Side-chain replacements in a nanobody against an esterase

A serine, set in the motif that usually marks an esterase's catalytic nucleophile, distinguishes this site. Our target is an esterase from Acidobacteriota, and our binder is a 124-residue nanobody. Every structure and outcome here is computed, with no experiment to confirm it.

Target: MITRVLYLHGFASSPQSGKGQFFTERFAEVGIPVVTPDLNAPDFGTLTVTRMLDEVGSVIAQGPPGPVVLMGSSMGGFVAWNAAARLAPVLPHHPIAKLVLLAPAVLFGHDRRDDFGPGVVDEWERAGTREFFHYGENRPRHLHFEFYRDAMTYHADQAVVHQPTLIFQGMQDEVVKPQGVIEFCQGRPNVSLRLLQDGHQLLGHLDQMWHETRTFLGC

Starting binder: QVQLVESGGGMVQPGGSLRLSCAASGFTFSNYIMSWVRRAPGKGPEWVSTISSVGGRTSYADSVKGRFTISRDNAKNTLYLQMNSLKPEDTALYYCTALRGPDFGILVPQEVYWGQGTQVTVSS

The two are predicted to dock like this:
Amino acid sequence: MITRVLYLHGFASSPQSGKGQFFTERFAEVGIPVVTPDLNAPDFGTLTVTRMLDEVGSVIAQGPPGPVVLMGSSMGGFVAWNAAARLAPVLPHHPIAKLVLLAPAVLFGHDRRDDFGPGVVDEWERAGTREFFHYGENRPRHLHFEFYRDAMTYHADQAVVHQPTLIFQGMQDEVVKPQGVIEFCQGRPNVSLRLLQDGHQLLGHLDQMWHETRTFLGC
Amino acid sequence: QVQLVESGGGMVQPGGSLRLSCAASGFTFSNYIMSWVRRAPGKGPEWVSTISSVGGRTSYADSVKGRFTISRDNAKNTLYLQMNSLKPEDTALYYCTALRGPDFGILVPQEVYWGQGTQVTVSS
């Protein structure tokens, strides 16, 4: 019996994301509460993946005992996957039962210098911070380089995740390449992949994703 | 091919008003978050204001809040900045910028388009 869904927002987003609100409303209609931690807290400027994982673990442990579902979008999907691998063994009263991932950034922890363009990572390291647009605050914010360094210590493809996992991926996704997600799913009998004719935000398929999520979760 | 062309700058006395416009072409305007950024003499760029792609969310730097109003007309591919109660510290070259939505910049390169700028001078 699932007690809660944790919805993990993407990079520089917020708990008020449109996808998070959509699923919160739909789960409420079937009597399942959704918790949306602010993964930016306490301060976006000093964010790390490690701190996001600590926050996820804390939120799970502070809630009612029983099985939880992790749902995550983009970087939040990367966090959900790593949380399942790293937190499940130390949460005996709050088992992580299943994962539902939306366009997950599965290669986030790999060396991604090419993804930023020439010289950008070196300049970020030299300057110590880099400006990113924060979509949750609708303004630019600075982020320390330690975020990049810390993220590289998390390799989703090497993480041991046994939980049943449902992944939705857009075939026109220009941010998370569909081929990378397809390859990530190969050889993982616990992972079900749904390829959609959509972009990175998956906004054209919200009702379909909800229907398939309900079936997958049994709710 | 992408163009952002600012206009409406000029000289004005303290307490005055100006309305900046930015005409956009070469991309699907309604898919982009639009911002005003200014550069005062001898200083780096300072973010002024941002409006979401459909216009539902606006945000402002503390230094301009209550005095400046950002707006957009997606049918005309035009961004605006209404500047009231202008102060000498608002003197700067004002740029229109355009950028794509979530996860650009961290997962893939963020292409930020910049205009040439329009000068605003607030002086007695």
């Amino acid at each position: 019996m699932i007690t809660r869904v944790l919805y993990l927002h993407g990079f520089a987003s917020s708990p008020q994301s449109g996808k998070g609100q959509f699923f919160t409303e739909r789960f409420a209609e079937v009597g399942i509460p959704v918790v949306t931690p602010d993964l930016n807290a306490p301060d976006f400027g000093t964010l790390t993946v490690t701190r996001m994982l600590d926050e996820v673990g804390s939120v799970i442990a502070q809630g009612p005992p029983g099985p939880v579902v992790l749902m995550g979008s983009s970087m939040g999907g990367f966090v959900a996957w790593n949380a399942a691998a790293r937190l499940a063994p130390v949460l005996p009263h709050h088992p992580i039962a299943k994962l539902v991932l939306l366009a997950p950034a599965v290669l986030f922890g790999h060396d991604r210098r090419d993804d930023f363009g020439p010289g950008v990572v070196d300049e970020w390291e030299r300057a110590g911070t880099r400006e990113f647009f924060h979509y949750g605050e609708n303004r630019p914010r600075h982020l320390h380089f330690e975020f990049y360094r810390d993220a590289m210590t998390y390799h989703a493809d090497q993480a041991v995740v046994h939980q049943p996992t449902l992944i939705f991926q857009g075939m026109q996704d220009e941010v998370v390449k569909p081929q990378g997600v397809i390859e990530f799913c190969q050889g993982r009998p616990n992972v079900s992949l749904r390829l959609l004719q959509d972009g990175h935000q998956l906004l054209g398929h919200l009702d379909q994703m909800w229907h398939e999520t309900r079936t997958f979760l049994g709710c | 091919q992408v163009q952002l062309v600012e206009s409406g700058g000029g000289m004005v006395q303290p307490g005055g008003s100006l309305r900046l416009s930015c005409a956009a072409s070469g991309f699907t305007f309604s898919n982009y978050i639009m911002s005003w950024v200014r550069r005062a003499p001898g200083k780096g760029p300072e973010w002024v204001s941002t409006i979401s792609s459909v216009g539902g969310r606006t945000s402002y730097a503390d230094s301009v809040k209550g005095r400046f109003t950002i707006s957009r007309d997606n049918a005309k591919n035009t961004l605006y900045l209404q500047m009231n109660s202008l102060k000498p510290e608002d003197t700067a070259l004002y740029y229109c910028t355009a950028l794509r939505g979530p996860d650009f910049g961290i997962l893939v390169p963020q292409e930020v388009y910049w205009g040439q700028g329009t000068q605003v001078t607030v002086s007695s």

Numbering runs sequentially along each chain, without an antibody scheme, and residues are the binder's unless assigned to the target. Each candidate is built from, and compared with, the best design so far, the incumbent.

1. What would you anticipate from lysine in place of Leu99 and histidine in place of Pro109, both in CDR3? A predicted decline. Lysine keeps leucine's contact with target Phe133, while histidine trades packing against target Asp115 for hydrogen bonds to the target backbone at Asp115 and Phe116. Partly burying a charge or losing proline's rigidity may outweigh those bonds.

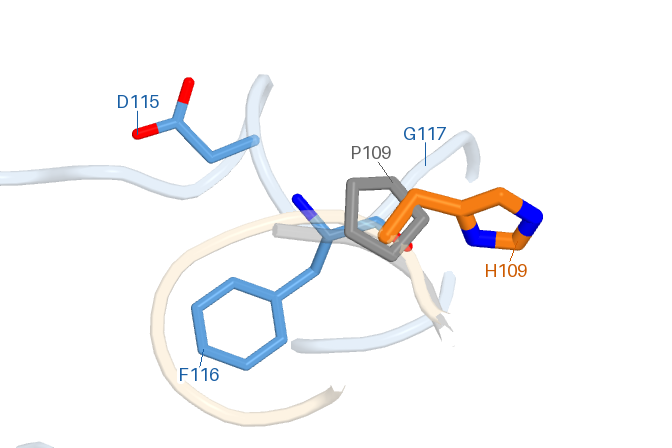
Histidine (orange) in place of Pro109 (gray), with target Asp115 and Phe116 (blue). Throughout, dashed lines are the polar contacts of just the one model drawn; some don't hold up in repeat predictions, and the text doesn't count them.

2. Is the interaction likely to be reinforced by valine in place of Leu107 and histidine in place of Val108? No, likely badly undermined. Both original CDR3 residues touch target Val175, and Leu107 also meets target Ala105 and Phe108. The candidate cannot be placed reliably, so lost hydrophobic packing is only a guess.

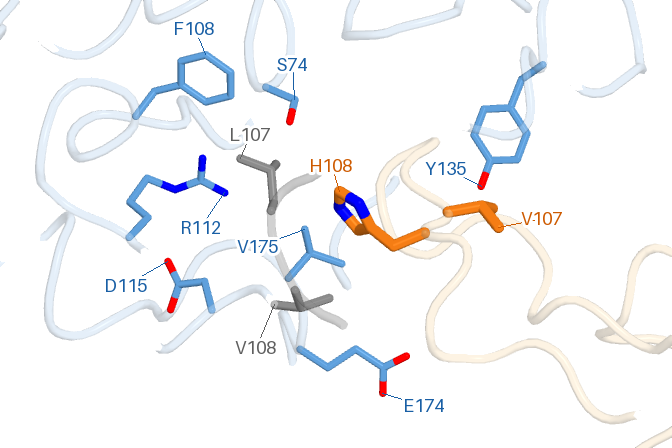
Valine in place of Leu107 and histidine in place of Val108, overlaid on the incumbent's pose, with target Phe108 and Val175.

3. Is a candidate with aspartate in place of Ser59, in CDR2, predicted to bind more strongly? Yes, it appears to, and it becomes the incumbent. Aspartate keeps serine's side-chain contacts with target Asn138 but loses the bond to its backbone. The pose shifts: Asp103 gains a hydrogen bond to target Ser13, and Arg100 loses its salt bridge to target Glu174. Leu107 now occupies the aromatic pocket that held Ile106, lined by target Phe11, Phe108, Phe116, Phe132 and Phe147. The gain may come from this rearrangement.

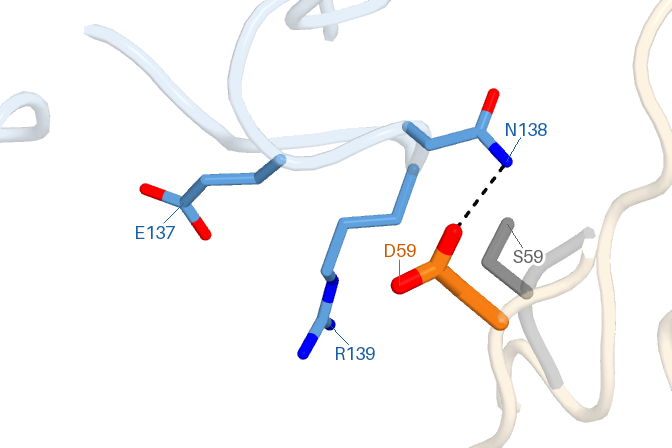
Aspartate in place of Ser59, with target Glu137, Asn138 and Arg139.

4. How does predicted affinity change with arginine in place of Gly101 and phenylalanine in place of Leu107? It falls steeply. Position 101 only grazes target Tyr135 either way. Phenylalanine keeps leucine's pocket contacts and adds target Tyr148, but Pro102 and Asp103 lose hydrogen bonds to target Tyr135 and Ser13. Extra bulk at either position may distort CDR3.

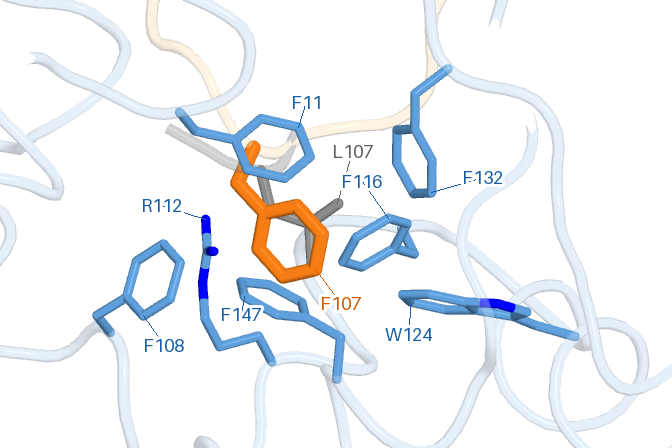
Phenylalanine in place of Leu107, with target Phe11, Phe108, Phe116, Trp124, Phe132 and Phe147.

5. Is affinity enhanced by tyrosine in place of Asp59, glutamate in place of Phe104 and arginine in place of Leu107? No, it is predicted to be greatly diminished, and no dependable pose emerges. In the incumbent, Asp59 bonds to target Asn138, Phe104 rests against target Val175 and His200, and Leu107 fills the pocket. Charges plausibly suit the last two settings poorly, though no single replacement can be blamed.

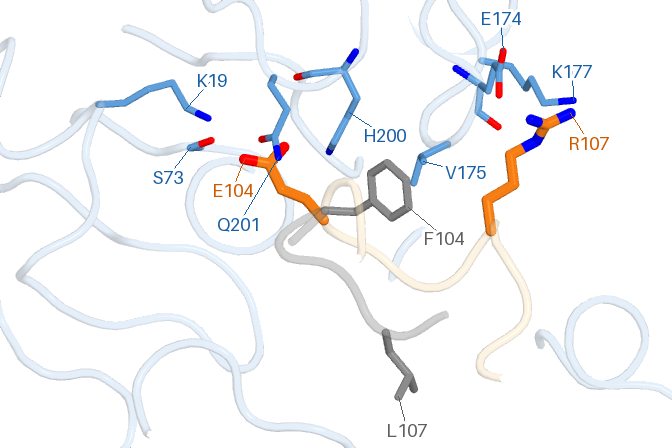
Arginine in place of Leu107 and glutamate in place of Phe104, overlaid on the incumbent's pose, with target Glu174, Val175 and His200.

6. What would you expect from glycine in place of Phe104? A decline in predicted binding. Phenylalanine lies against target Val175 and His200 while its backbone bonds to target Ser74 and His200; glycine makes only glancing contacts. The ring probably both fills space and steadies the backbone.

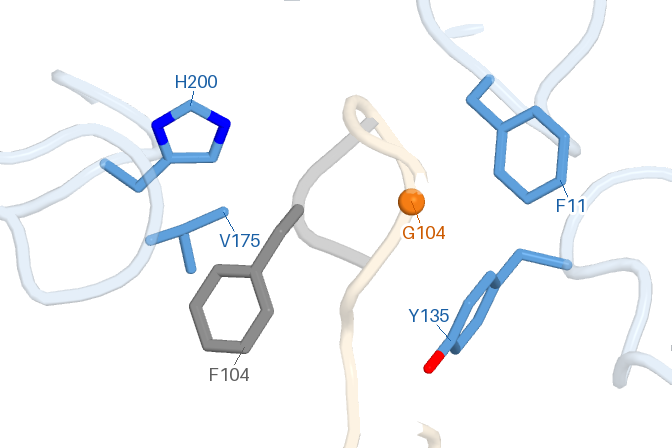
Glycine in place of Phe104, with target Phe11, Tyr135, Val175 and His200.

7. Is leucine in place of Ile106 likely to reinforce the interaction? No, it likely undermines it severely. Isoleucine sits against target Ala105 and Phe108, whereas the candidate has no trustworthy pose. The contacts do not explain why moving a methyl branch costs so much.

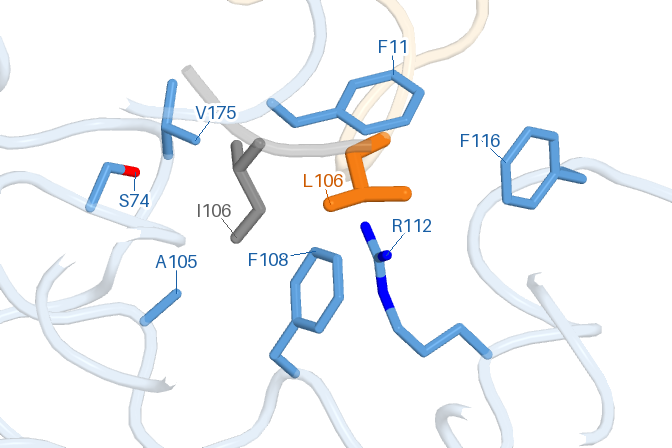
Leucine in place of Ile106, overlaid on the incumbent's pose, with target Ala105 and Phe108.

8. Is stronger binding predicted with valine in place of Ile106, aspartate in place of Val108 and phenylalanine in place of Gln110? No, it appears far weaker, and the placement is uncertain. Valine shortens the side chain that meets target Ala105 and Phe108, and aspartate puts charge where Val108 brushes target Phe116 and Phe132. Phenylalanine cannot supply glutamine's hydrogen bond to the backbone of target Phe133. Any of these could contribute.

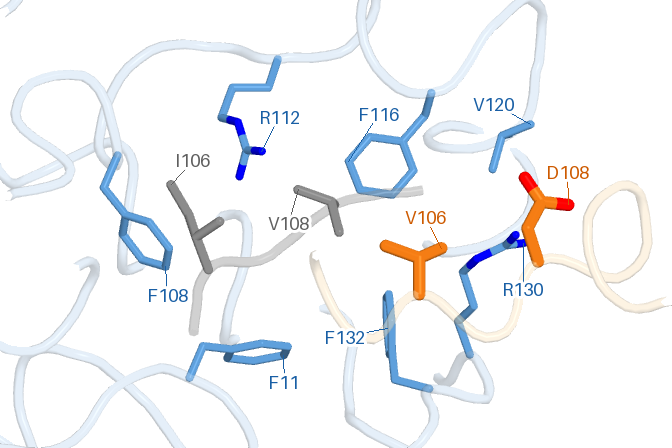
Valine in place of Ile106 and aspartate in place of Val108, overlaid on the incumbent's pose, with target Phe108, Arg112, Phe116 and Phe132.

9. What happens to predicted affinity with serine in place of Asp59, lysine in place of Arg100 and alanine in place of Pro102? It rises, and all three replacements carry forward. The restored serine regains its bond to the backbone of target Asn138, as Arg57 does with target Tyr135. Lysine, like arginine, only skims that tyrosine, and alanine keeps proline's backbone bond to it. Since aspartate beats serine in candidate 3, the gain may owe more to the CDR3 pair, although their contacts do not show how.

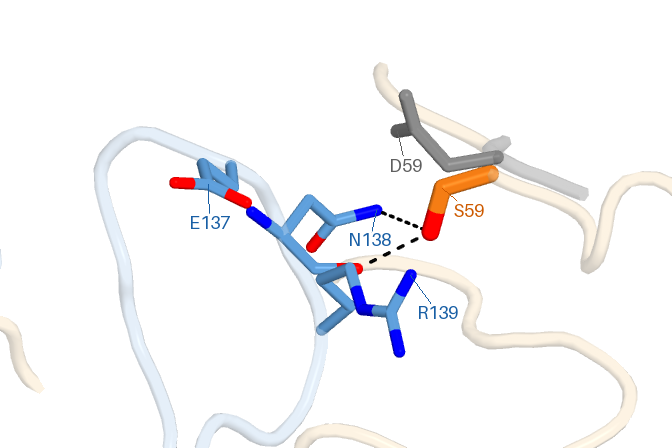
Serine in place of Asp59, with target Glu137, Asn138 and Arg139.

10. Do isoleucine in place of Thr50 and leucine in place of Ile106 enhance affinity over the incumbent? No, modelled affinity is sharply diminished. In CDR2, position 50 keeps target Phe133 but leaves target Asn138 for Arg139 and Pro140, and Ser59 also stops packing against that asparagine. Leucine adds target Val175 to isoleucine's contacts. Disturbed CDR2 packing may matter, but leucine also fares badly alone in candidate 7.

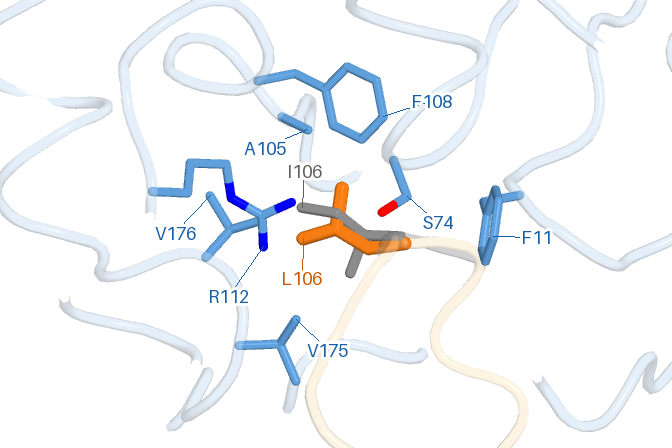
Leucine in place of Ile106, with target Ala105, Phe108 and Val175.

11. If you try isoleucine in place of Asp103, what do you anticipate? A large predicted decline. Aspartate bonds to target Ser13, lies against target Tyr135 and reaches target Gln201 through its backbone. Isoleucine scarcely meets the target, and neighbouring Ala102 and Phe104 lose backbone bonds to target Tyr135 and Ser74. The polar side chain seems to anchor this stretch of CDR3.

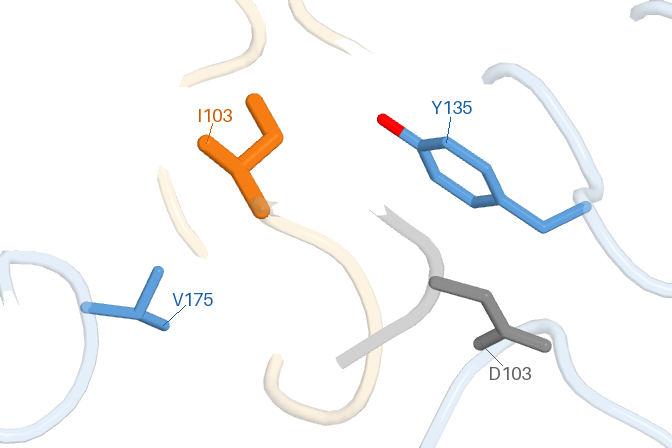
Isoleucine in place of Asp103, with the incumbent overlaid on the candidate's pose beside target Tyr135 and Val175.

12. Are asparagine in place of Phe104 and phenylalanine in place of Gln110 likely to reinforce the interaction? No, it is likely much weakened. Asparagine loses the packing against target Val175 and His200 and the backbone bonds to target Ser74 and His200. Phe110 finds no lasting partner where glutamine engages the target strand at Phe132 and Phe133. Both losses plausibly count.

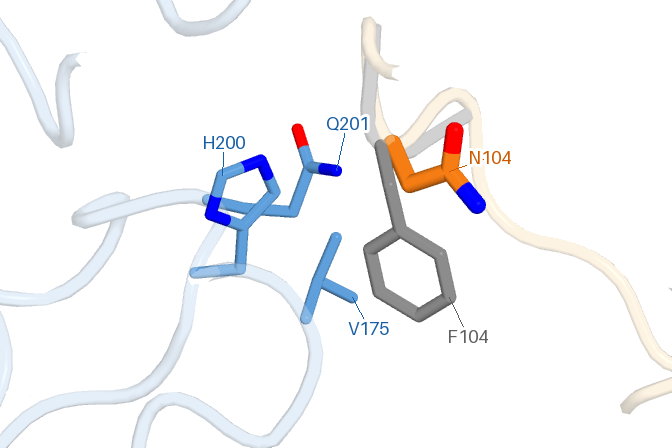
Asparagine in place of Phe104, with target Val175, His200 and Gln201.

13. Is a candidate with leucine in place of Ile106 and isoleucine in place of Leu107 predicted to bind more strongly? No, it appears comparable, and the incumbent stays. Leu106 adds target Met75 and Val175, while Ile107 stays in the pocket but loses target Trp124. Gains may offset losses, and the cost of leucine at 106 apparently depends on the residues around it.

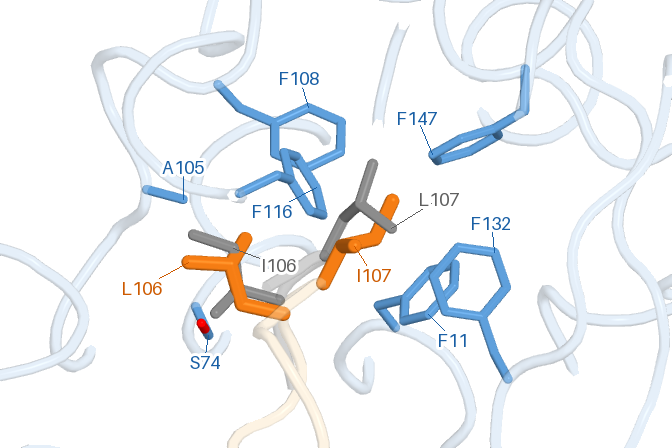
Leucine in place of Ile106 and isoleucine in place of Leu107, with target Ala105, Phe108, Phe116 and Phe147.

14. How does predicted affinity respond to tyrosine in place of Ile106 and glycine in place of Val108? It rises, giving a new incumbent. Tyrosine keeps target Ala105 and Phe108, adds packing against target Arg112, Val175 and Val176, and hydrogen-bonds to that arginine. Glycine, like valine, hardly touches the target. A ring with a polar tip seems to suit this mixed surface, and glycine may give it room, but neither replacement is tested alone.

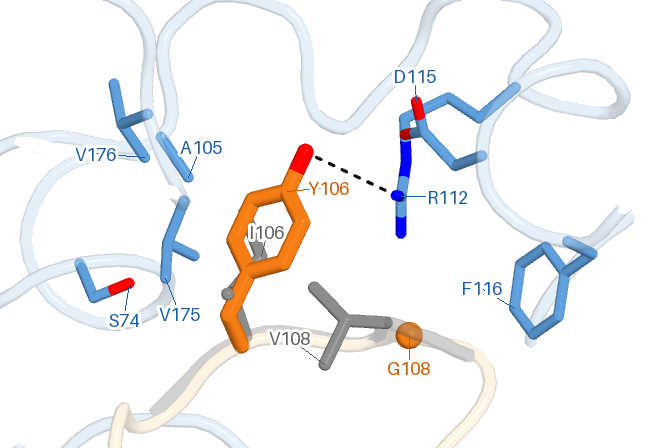
Tyrosine in place of Ile106 and glycine in place of Val108, with target Ala105, Arg112, Val175 and Val176.

Candidate 14 is the best overall and is predicted to bind far better than the start, from which it differs by Lys100, Ala102, Tyr106 and Gly108.

Final binder: QVQLVESGGGMVQPGGSLRLSCAASGFTFSNYIMSWVRRAPGKGPEWVSTISSVGGRTSYADSVKGRFTISRDNAKNTLYLQMNSLKPEDTALYYCTALKGADFGYLGPQEVYWGQGTQVTVSS

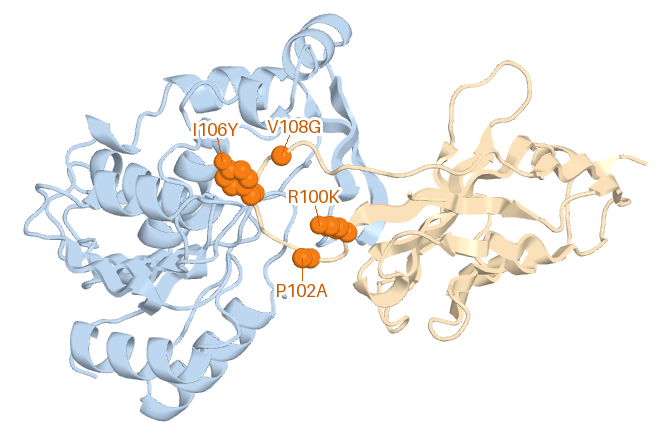
The final complex, with the target pale blue, the binder pale orange and side chains that differ from the start as orange spheres.

What, then, does this target want? The predictions favor a CDR3 with aspartate at 103 to bond to target Ser13, phenylalanine at 104 against target Val175 and His200, and a branched hydrophobic residue such as leucine at 107 in the aromatic pocket. They favor tyrosine at 106, reaching target Arg112, when paired with glycine at 108. Around this core, the best model keeps Gln110 against the target strand at Phe133, and small polar residues at 50 and 59 beside target Asn138.

The predictions argue most directly against removing the ring at 104 or making 103 hydrophobic, and leucine at 106 is tolerated only alongside isoleucine at 107. Charge at 104, 107 or 108, extra bulk at 101 or 107, and phenylalanine at 110 also look risky, though each appears only in combination with other replacements.